Biochemist: The only tryptophan in this bacterial cytidine deaminase sits on a strand at the site where our minibinder is modelled.

The target sequence is MEKQYIKLLNAAKEAAENSYSPYSKFAVGAAVLTKKGKIYKGANIENASYSLTSCAERNALYNAVSDGAKDIAAVAVWTRRGETFPCGACRQVILELAANADVIVNKKSGGIIIINIADLLPCAFTK

The starting binder is GVRERYRGMKPEDIAFDAYVRLFEQPEVNDRTIEASANDLRELGFSEEQVDEFVEDVELLLARSQ

Co-folded model of the target and the binder:
């Protein structure tokens, strides 16, 4: 499992290279790991119409689900600055699609942080 | 050597690559962890930075259980 989390975060780092972020100048990469070991990538894609901007982690999750994934185990987020946690909306999307997933983010130092989604959104909207 | 491997890289990128290289090895154990830590010391990382590296490795290993 530990090889997979570092590999996943490295995939998120690679995904950030494909960011379209001309407005914020803030590239974000994300990667999603399924229990079967498959990895899906996403990068933030901004739009001049603010509401049409899509976060990296959402793009990666939607790639996975659209490809038929049912068993998401982890979500990694990488930024040059580090310590960029999913926003509240993306935490809710992770909880919906990957209720027990670990969230992995890079530190400023180049290290890692692992937090379960339950610890990021303890009072989630659920049914 | 180690200095040549990382010539021109930023410290945070060196640290991250050290994790990648460590976890690509056949085994992650006290010996391989210490070897990686010594590489970082040779590159001028402080003991605080090396301690952080080791702690993060131990966190990853604990979650593999």
């Amino acid at each position: 499992m530990e090889k997979q989390y570092i590999k996943l975060l490295n995939a998120a780092k690679e995904a950030a290279e494909n960011s379209y972020s001309p407005y914020s100048k803030f590239a974000v990469g994300a990667a999603v790991l399924t229990k079967k070991g498959k990895i899906y990538k996403g990068a933030n894609i901004e739009n001049a119409s603010y509401s049409l901007t899509s976060c990296a982690e959402r793009n990666a999750l939607y790639n996975a689900v659209s490809d038929g994934a049912k068993d998401i185990a982890a979500v990694a987020v990488w930024t040059r600055r580090g310590e960029t946690f999913p926003c509240g909306a993306c935490r809710q999307v992770i909880l919906e699609l990957a209720a027990n997933a670990d969230v992995i983010v890079n530190k400023k130092s180049g290290g890692i942080i692992i937090i379960n989604i339950a610890d990021l959104l303890p009072c989630a909207f659920t049914k | 050597g180690v200095r040549e491997r990382y010539r021109g890289m930023k410290p945070e990128d060196i640290a991250f690559d050290a994790y990648v290289r460590l976890f690509e090895q056949p085994e992650v154990n006290d010996r391989t962890i210490e070897a990686s830590a010594n590489d970082l010391r040779e590159l001028g990382f402080s003991e605080e930075q090396v301690d952080e590296f080791v702690e993060d490795v131990e966190l990853l290993l604990a979650r593999s259980q």

What surrounds that tryptophan?

Structural biologist: Besides W78, the target offers a helix carrying I6 and K13, a loop bearing R80, and a hairpin running from K107 to I114. The binder faces them with its second and fourth helices. Every structure and outcome we discuss is computed, and none is measured.

Biochemist: The first trial makes two edits in the binder's second helix, F16L and F23R. F16 lies against the target's L9, N10, K13 and G110, and F23 against its E2, K3 and I6. Is the variant predicted to bind more or less avidly?

Structural biologist: Far less avidly, with no reliable placement on the target. Both aromatic rings go at once, so this trial alone cannot assign blame.

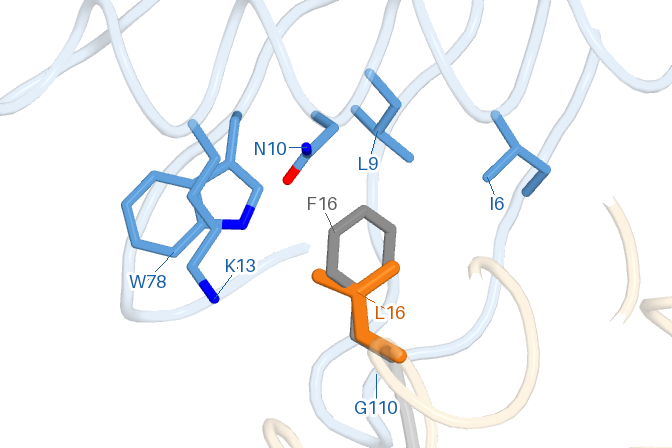
F16L near the target's L9, N10, K13 and G110, with the old side chain gray, the new one orange and target residues blue. Dashes in these pictures mark polar contacts in a single prediction; some don't hold up in repeat predictions, and the text doesn't count them.

Biochemist: Is F16L alone, replacing that same ring, likely to harm binding?

Structural biologist: No, it is predicted to help, and we carry it forward. Leucine keeps the target's N10 and K13, while the binder's E12 gains a salt bridge to the target's R80. A smaller side chain may let the helix settle differently. This also implicates F23R in the previous loss.

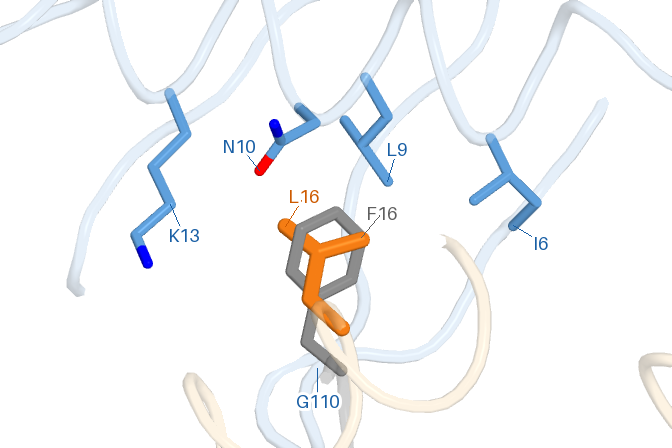
F16L with the target's I6, L9, N10, K13 and G110.

Biochemist: The binder's F23 now rests on the target's I6. Would F23S leave binding unaffected?

Structural biologist: No, predicted binding drops. Serine reaches the target's M1, K3 and I6, but presumably shields I6 less well than a ring. We keep F23.

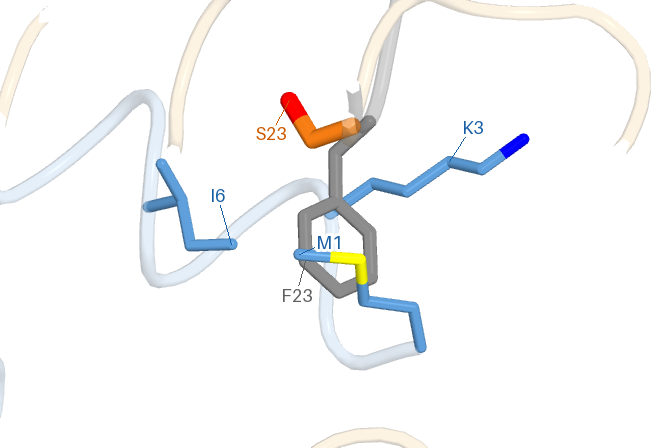
F23S with the target's M1, K3 and I6.

Biochemist: A15, also in the second helix, only grazes the target's S109 and G110. Does A15F make a stronger or weaker binder?

Structural biologist: Neither; the prediction is about the same. The ring lies across the target's S109, G110 and G111, where glycines leave room, but the added contact brings no clear gain. Alanine stays.

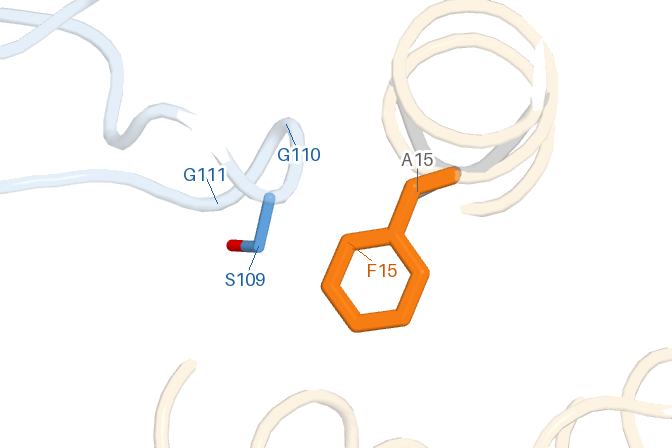
A15F with the target's S109, G110 and G111.

Biochemist: E52, in the binder's fourth helix, forms a salt bridge with the target's K107 and a hydrogen bond with its S109. How avidly should E52R bind?

Structural biologist: Far less avidly, by prediction, and no dependable complex emerges. Reversing the charge probably turns attraction to K107 into repulsion.

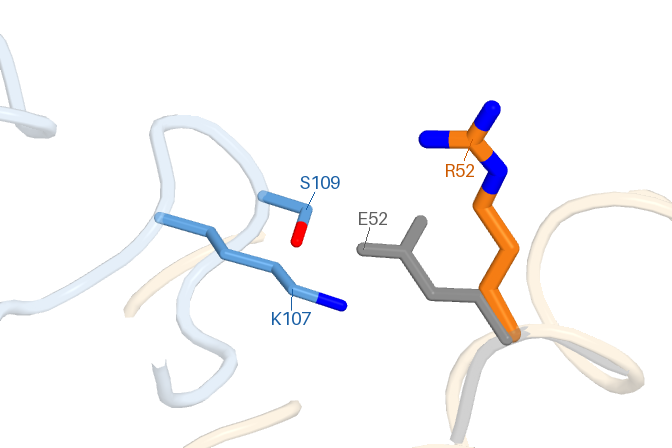
E52R near the target's K107 and S109.

Biochemist: The binder's L16 touches the target's N10 and K13, and its Y19 touches I6 and G111. Are L16I and Y19F together likely to be harmful?

Structural biologist: Yes, the predicted loss is large and the binder's position is uncertain. Isoleucine branches close to the backbone and may fit this helix poorly, but I cannot separate that from losing the tyrosine hydroxyl.

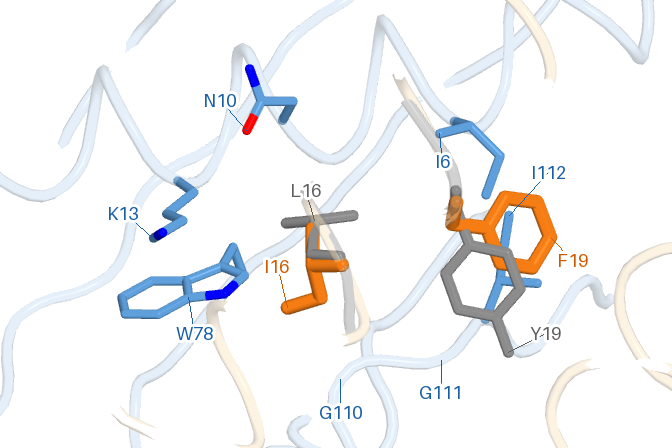
L16I and Y19F near the target's I6, N10, K13 and G111.

Biochemist: E12, in the second helix, pairs with the target's R80 and leans on its S109. Is binding unaffected by E12N?

Structural biologist: No, it is predicted to fall sharply, leaving no convincing arrangement. Asparagine is shorter and neutral, so it probably cannot replace the salt bridge.

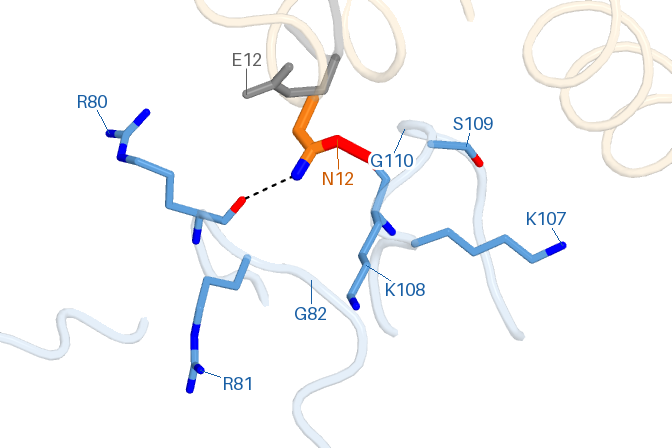
E12N near the target's R80, K107 and S109.

Biochemist: Take E12K, A15L and E52D together. On the target, E12 holds R80, A15 skims S109 and G110, and E52 holds K107 and S109. Stronger or weaker?

Structural biologist: Much weaker in the prediction, without a trustworthy complex. Lysine would face a positive arginine, and aspartate may fall short of K107, though neither effect is isolated.

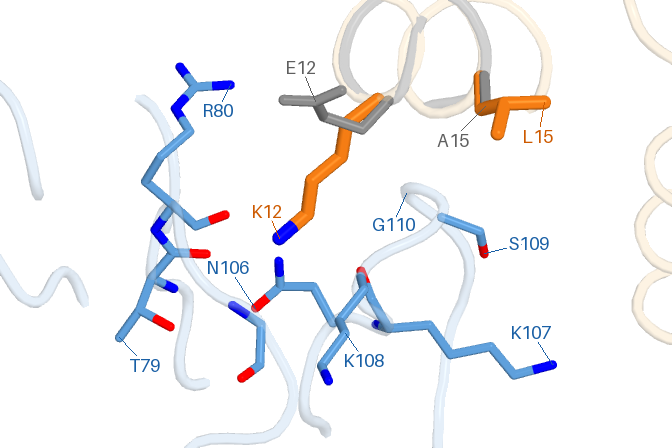
E12K and A15L near the target's R80, K107, S109 and G110.

Biochemist: With the binder's F23 still against the target's I6, does F23E bind more or less avidly?

Structural biologist: Far less avidly is the expectation, and the docking is unresolved. Since arginine also fared badly here, either charge seems a poor neighbour for that hydrophobic surface.

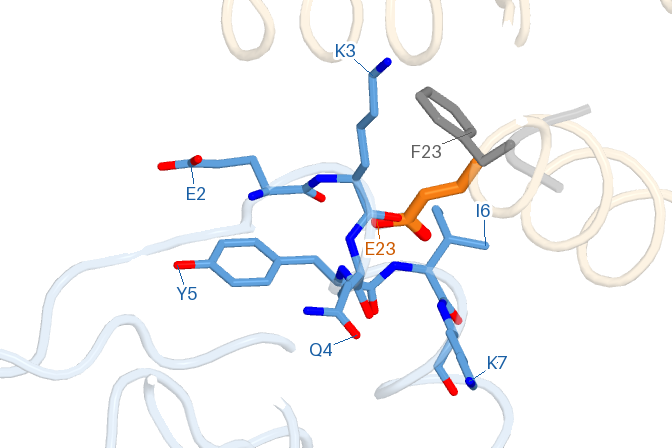
F23E near the target's E2, K3 and I6.

Biochemist: The binder's K10 sits in a loop near the target's R80, positive beside positive. Is K10D likely to hurt?

Structural biologist: Yes, it is predicted to hurt badly, with no credible placement. The contacts do not explain this, since opposite charges should attract. Perhaps aspartate disturbs a binder segment that already carries the acidic E12 and D13.

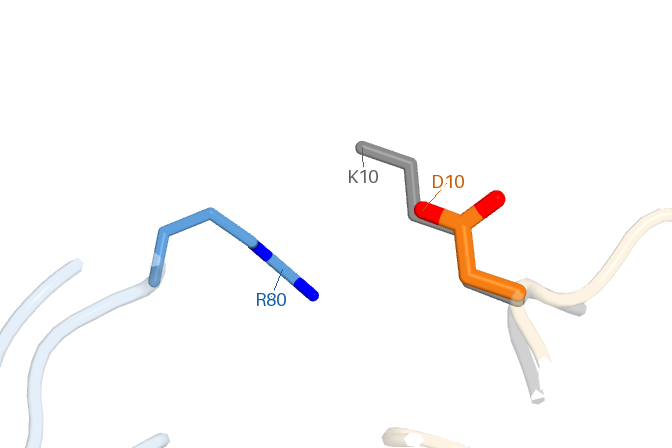
K10D with the target's R80.

Biochemist: L60, in the fourth helix, nestles against the target's I6 and I112. Would L60Q leave binding unchanged?

Structural biologist: No, predicted binding drops steeply and the complex becomes uncertain. A polar amide is probably costly to bury between isoleucines.

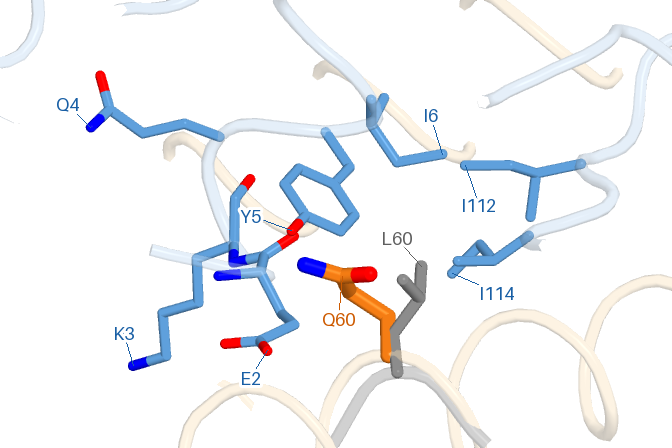
L60Q near the target's I6, I112 and I114.

Biochemist: The binder's Y19 contacts the target's I6 and G111. Is Y19L stronger or weaker than the best design so far?

Structural biologist: Stronger, as modelled, so it joins F16L. Leucine keeps I6 and gives up G111. The binder's L16 now reaches I6 and its L59 reaches the target's I114, although L60 leaves I6. Less bulk may let the helices seat better.

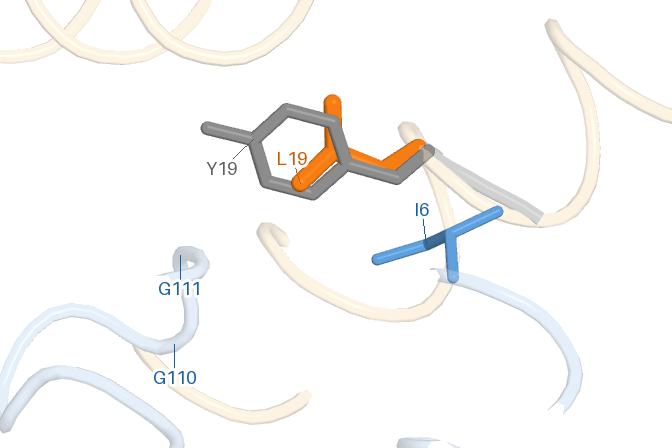
Y19L with the target's I6, G110 and G111.

Biochemist: Now combine K10V, beside the target's R80, with F23S, at its I6. More avid or less?

Structural biologist: More avid, by prediction, and both edits are kept. Valine hardly meets R80, and serine touches the target's M1 and K3. The binder's V28 and L60 also meet M1, and L60 forms a backbone hydrogen bond with the target's E2. Removing the ring may make room for the target's N-terminus. Yet F23S lost ground earlier, so its effect may depend on L19 or V10, or valine may supply the gain.

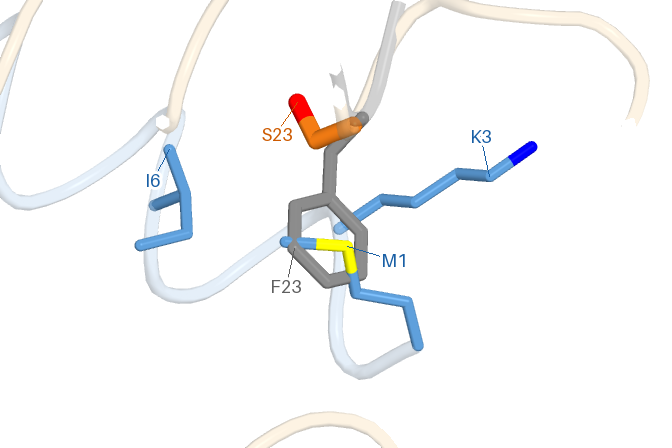
F23S with the target's M1, K3 and I6.

Biochemist: Consider D13F, D56W and R63K. The binder's D13 forms salt bridges with the target's K13 and R80. In the fourth helix, D56 pairs with the target's K107 and touches I112, while R63 pairs with D102 and touches I114. Is the set likely to be harmful?

Structural biologist: Yes, severely so in the prediction, with no settled binding mode. Swapping acids for bulky rings beside positive residues is a plausible cause, but no single edit can be blamed.

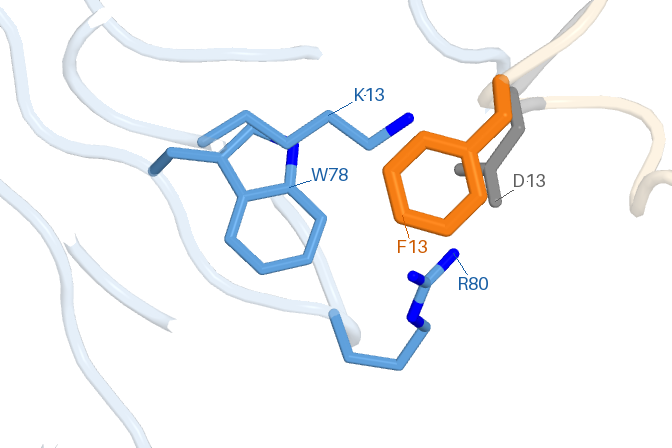
D13F near the target's K13, W78 and R80.

Biochemist: What about V10K, A15F and E58R? The binder's V10 brushes the target's R80, A15 touches its G110, and E58, in the fourth helix, has no lasting partner on the target. Is binding unaffected?

Structural biologist: No, predicted binding rises, and all three are carried forward. K10 returns beside R80, F15 covers the target's S109 through G111, and R58 also lacks a steady partner. The binder's D56 gains a hydrogen bond to the backbone of the target's I112. The ring may fit better now, but A15F alone was neutral earlier, so the credit belongs to the combination.

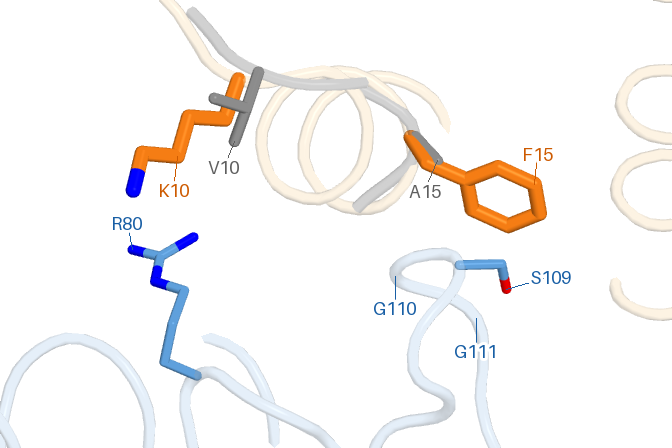
A15F and V10K with the target's R80, S109, G110 and G111.

Biochemist: The binder's L60 now touches the target's M1, E2, I6 and I112, with that backbone hydrogen bond to E2. Is L60Y stronger or weaker?

Structural biologist: Much weaker, as computed. Tyrosine contacts the target's E2, I112 and I114, but loses M1, I6 and the hydrogen bond. The binder's S23 and V28 lose M1 too. The ring is probably too large for a spot that leucine fills well.

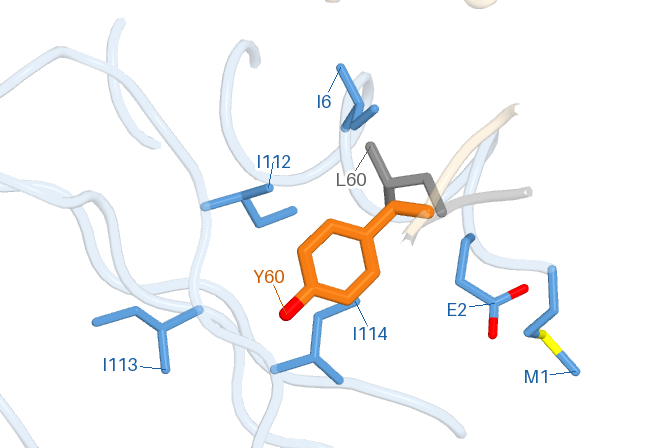
L60Y with the target's M1, E2, I6, I112 and I114.

Biochemist: The binder's L19 sits against the target's I6. Does L19I bind more or less avidly?

Structural biologist: Less avidly, the prediction says. Isoleucine keeps I6 and adds the target's I112, but the binder's L16 loses L9, S23 loses K3, and D56 loses its hydrogen bond to I112. The different branching may shift the packing, so leucine stays.

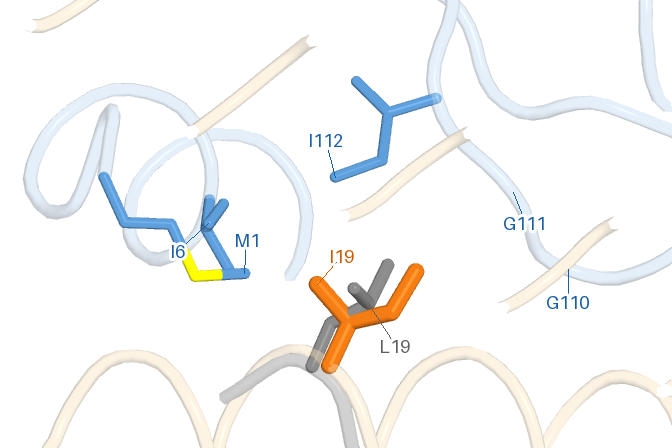
L19I with the target's I6, G111 and I112.

Biochemist: Which design comes out best overall?

Structural biologist: The one carrying A15F, F16L, Y19L, F23S and E58R, with K10 restored. Its interface is confidently modelled, and it is predicted to bind far better than the start.

Its sequence is GVRERYRGMKPEDIFLDALVRLSEQPEVNDRTIEASANDLRELGFSEEQVDEFVEDVRLLLARSQ

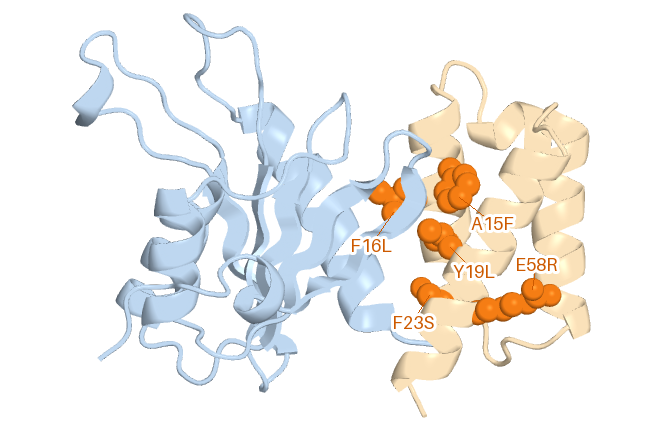
The whole final complex, with the target pale blue, the binder pale orange and side chains that differ from the start as orange spheres.

Biochemist: So what does this target want from a binder?

Structural biologist: The predictions favor a compact hydrophobic centre with acidic residues around it. Leucines at binder positions 16, 19 and 60 cover the target's L9, I6 and I112. Glutamates at 12 and 52 meet the target's R80 and K107, supported by D13 and D56, while the binder's R63 pairs with the target's D102; those last three were only changed together. Phenylalanine at 15 lies over the target's glycine turn, and serine at 23 sits by its N-terminus, but both appear in improvements only alongside other edits.

The predictions argue against removing the charge at binder position 12, reversing it at 52, or placing aspartate at 10 or a charged residue at 23. They also disfavor glutamine or tyrosine at 60 and isoleucine at 19, where side-chain shape seems to matter more than added contact.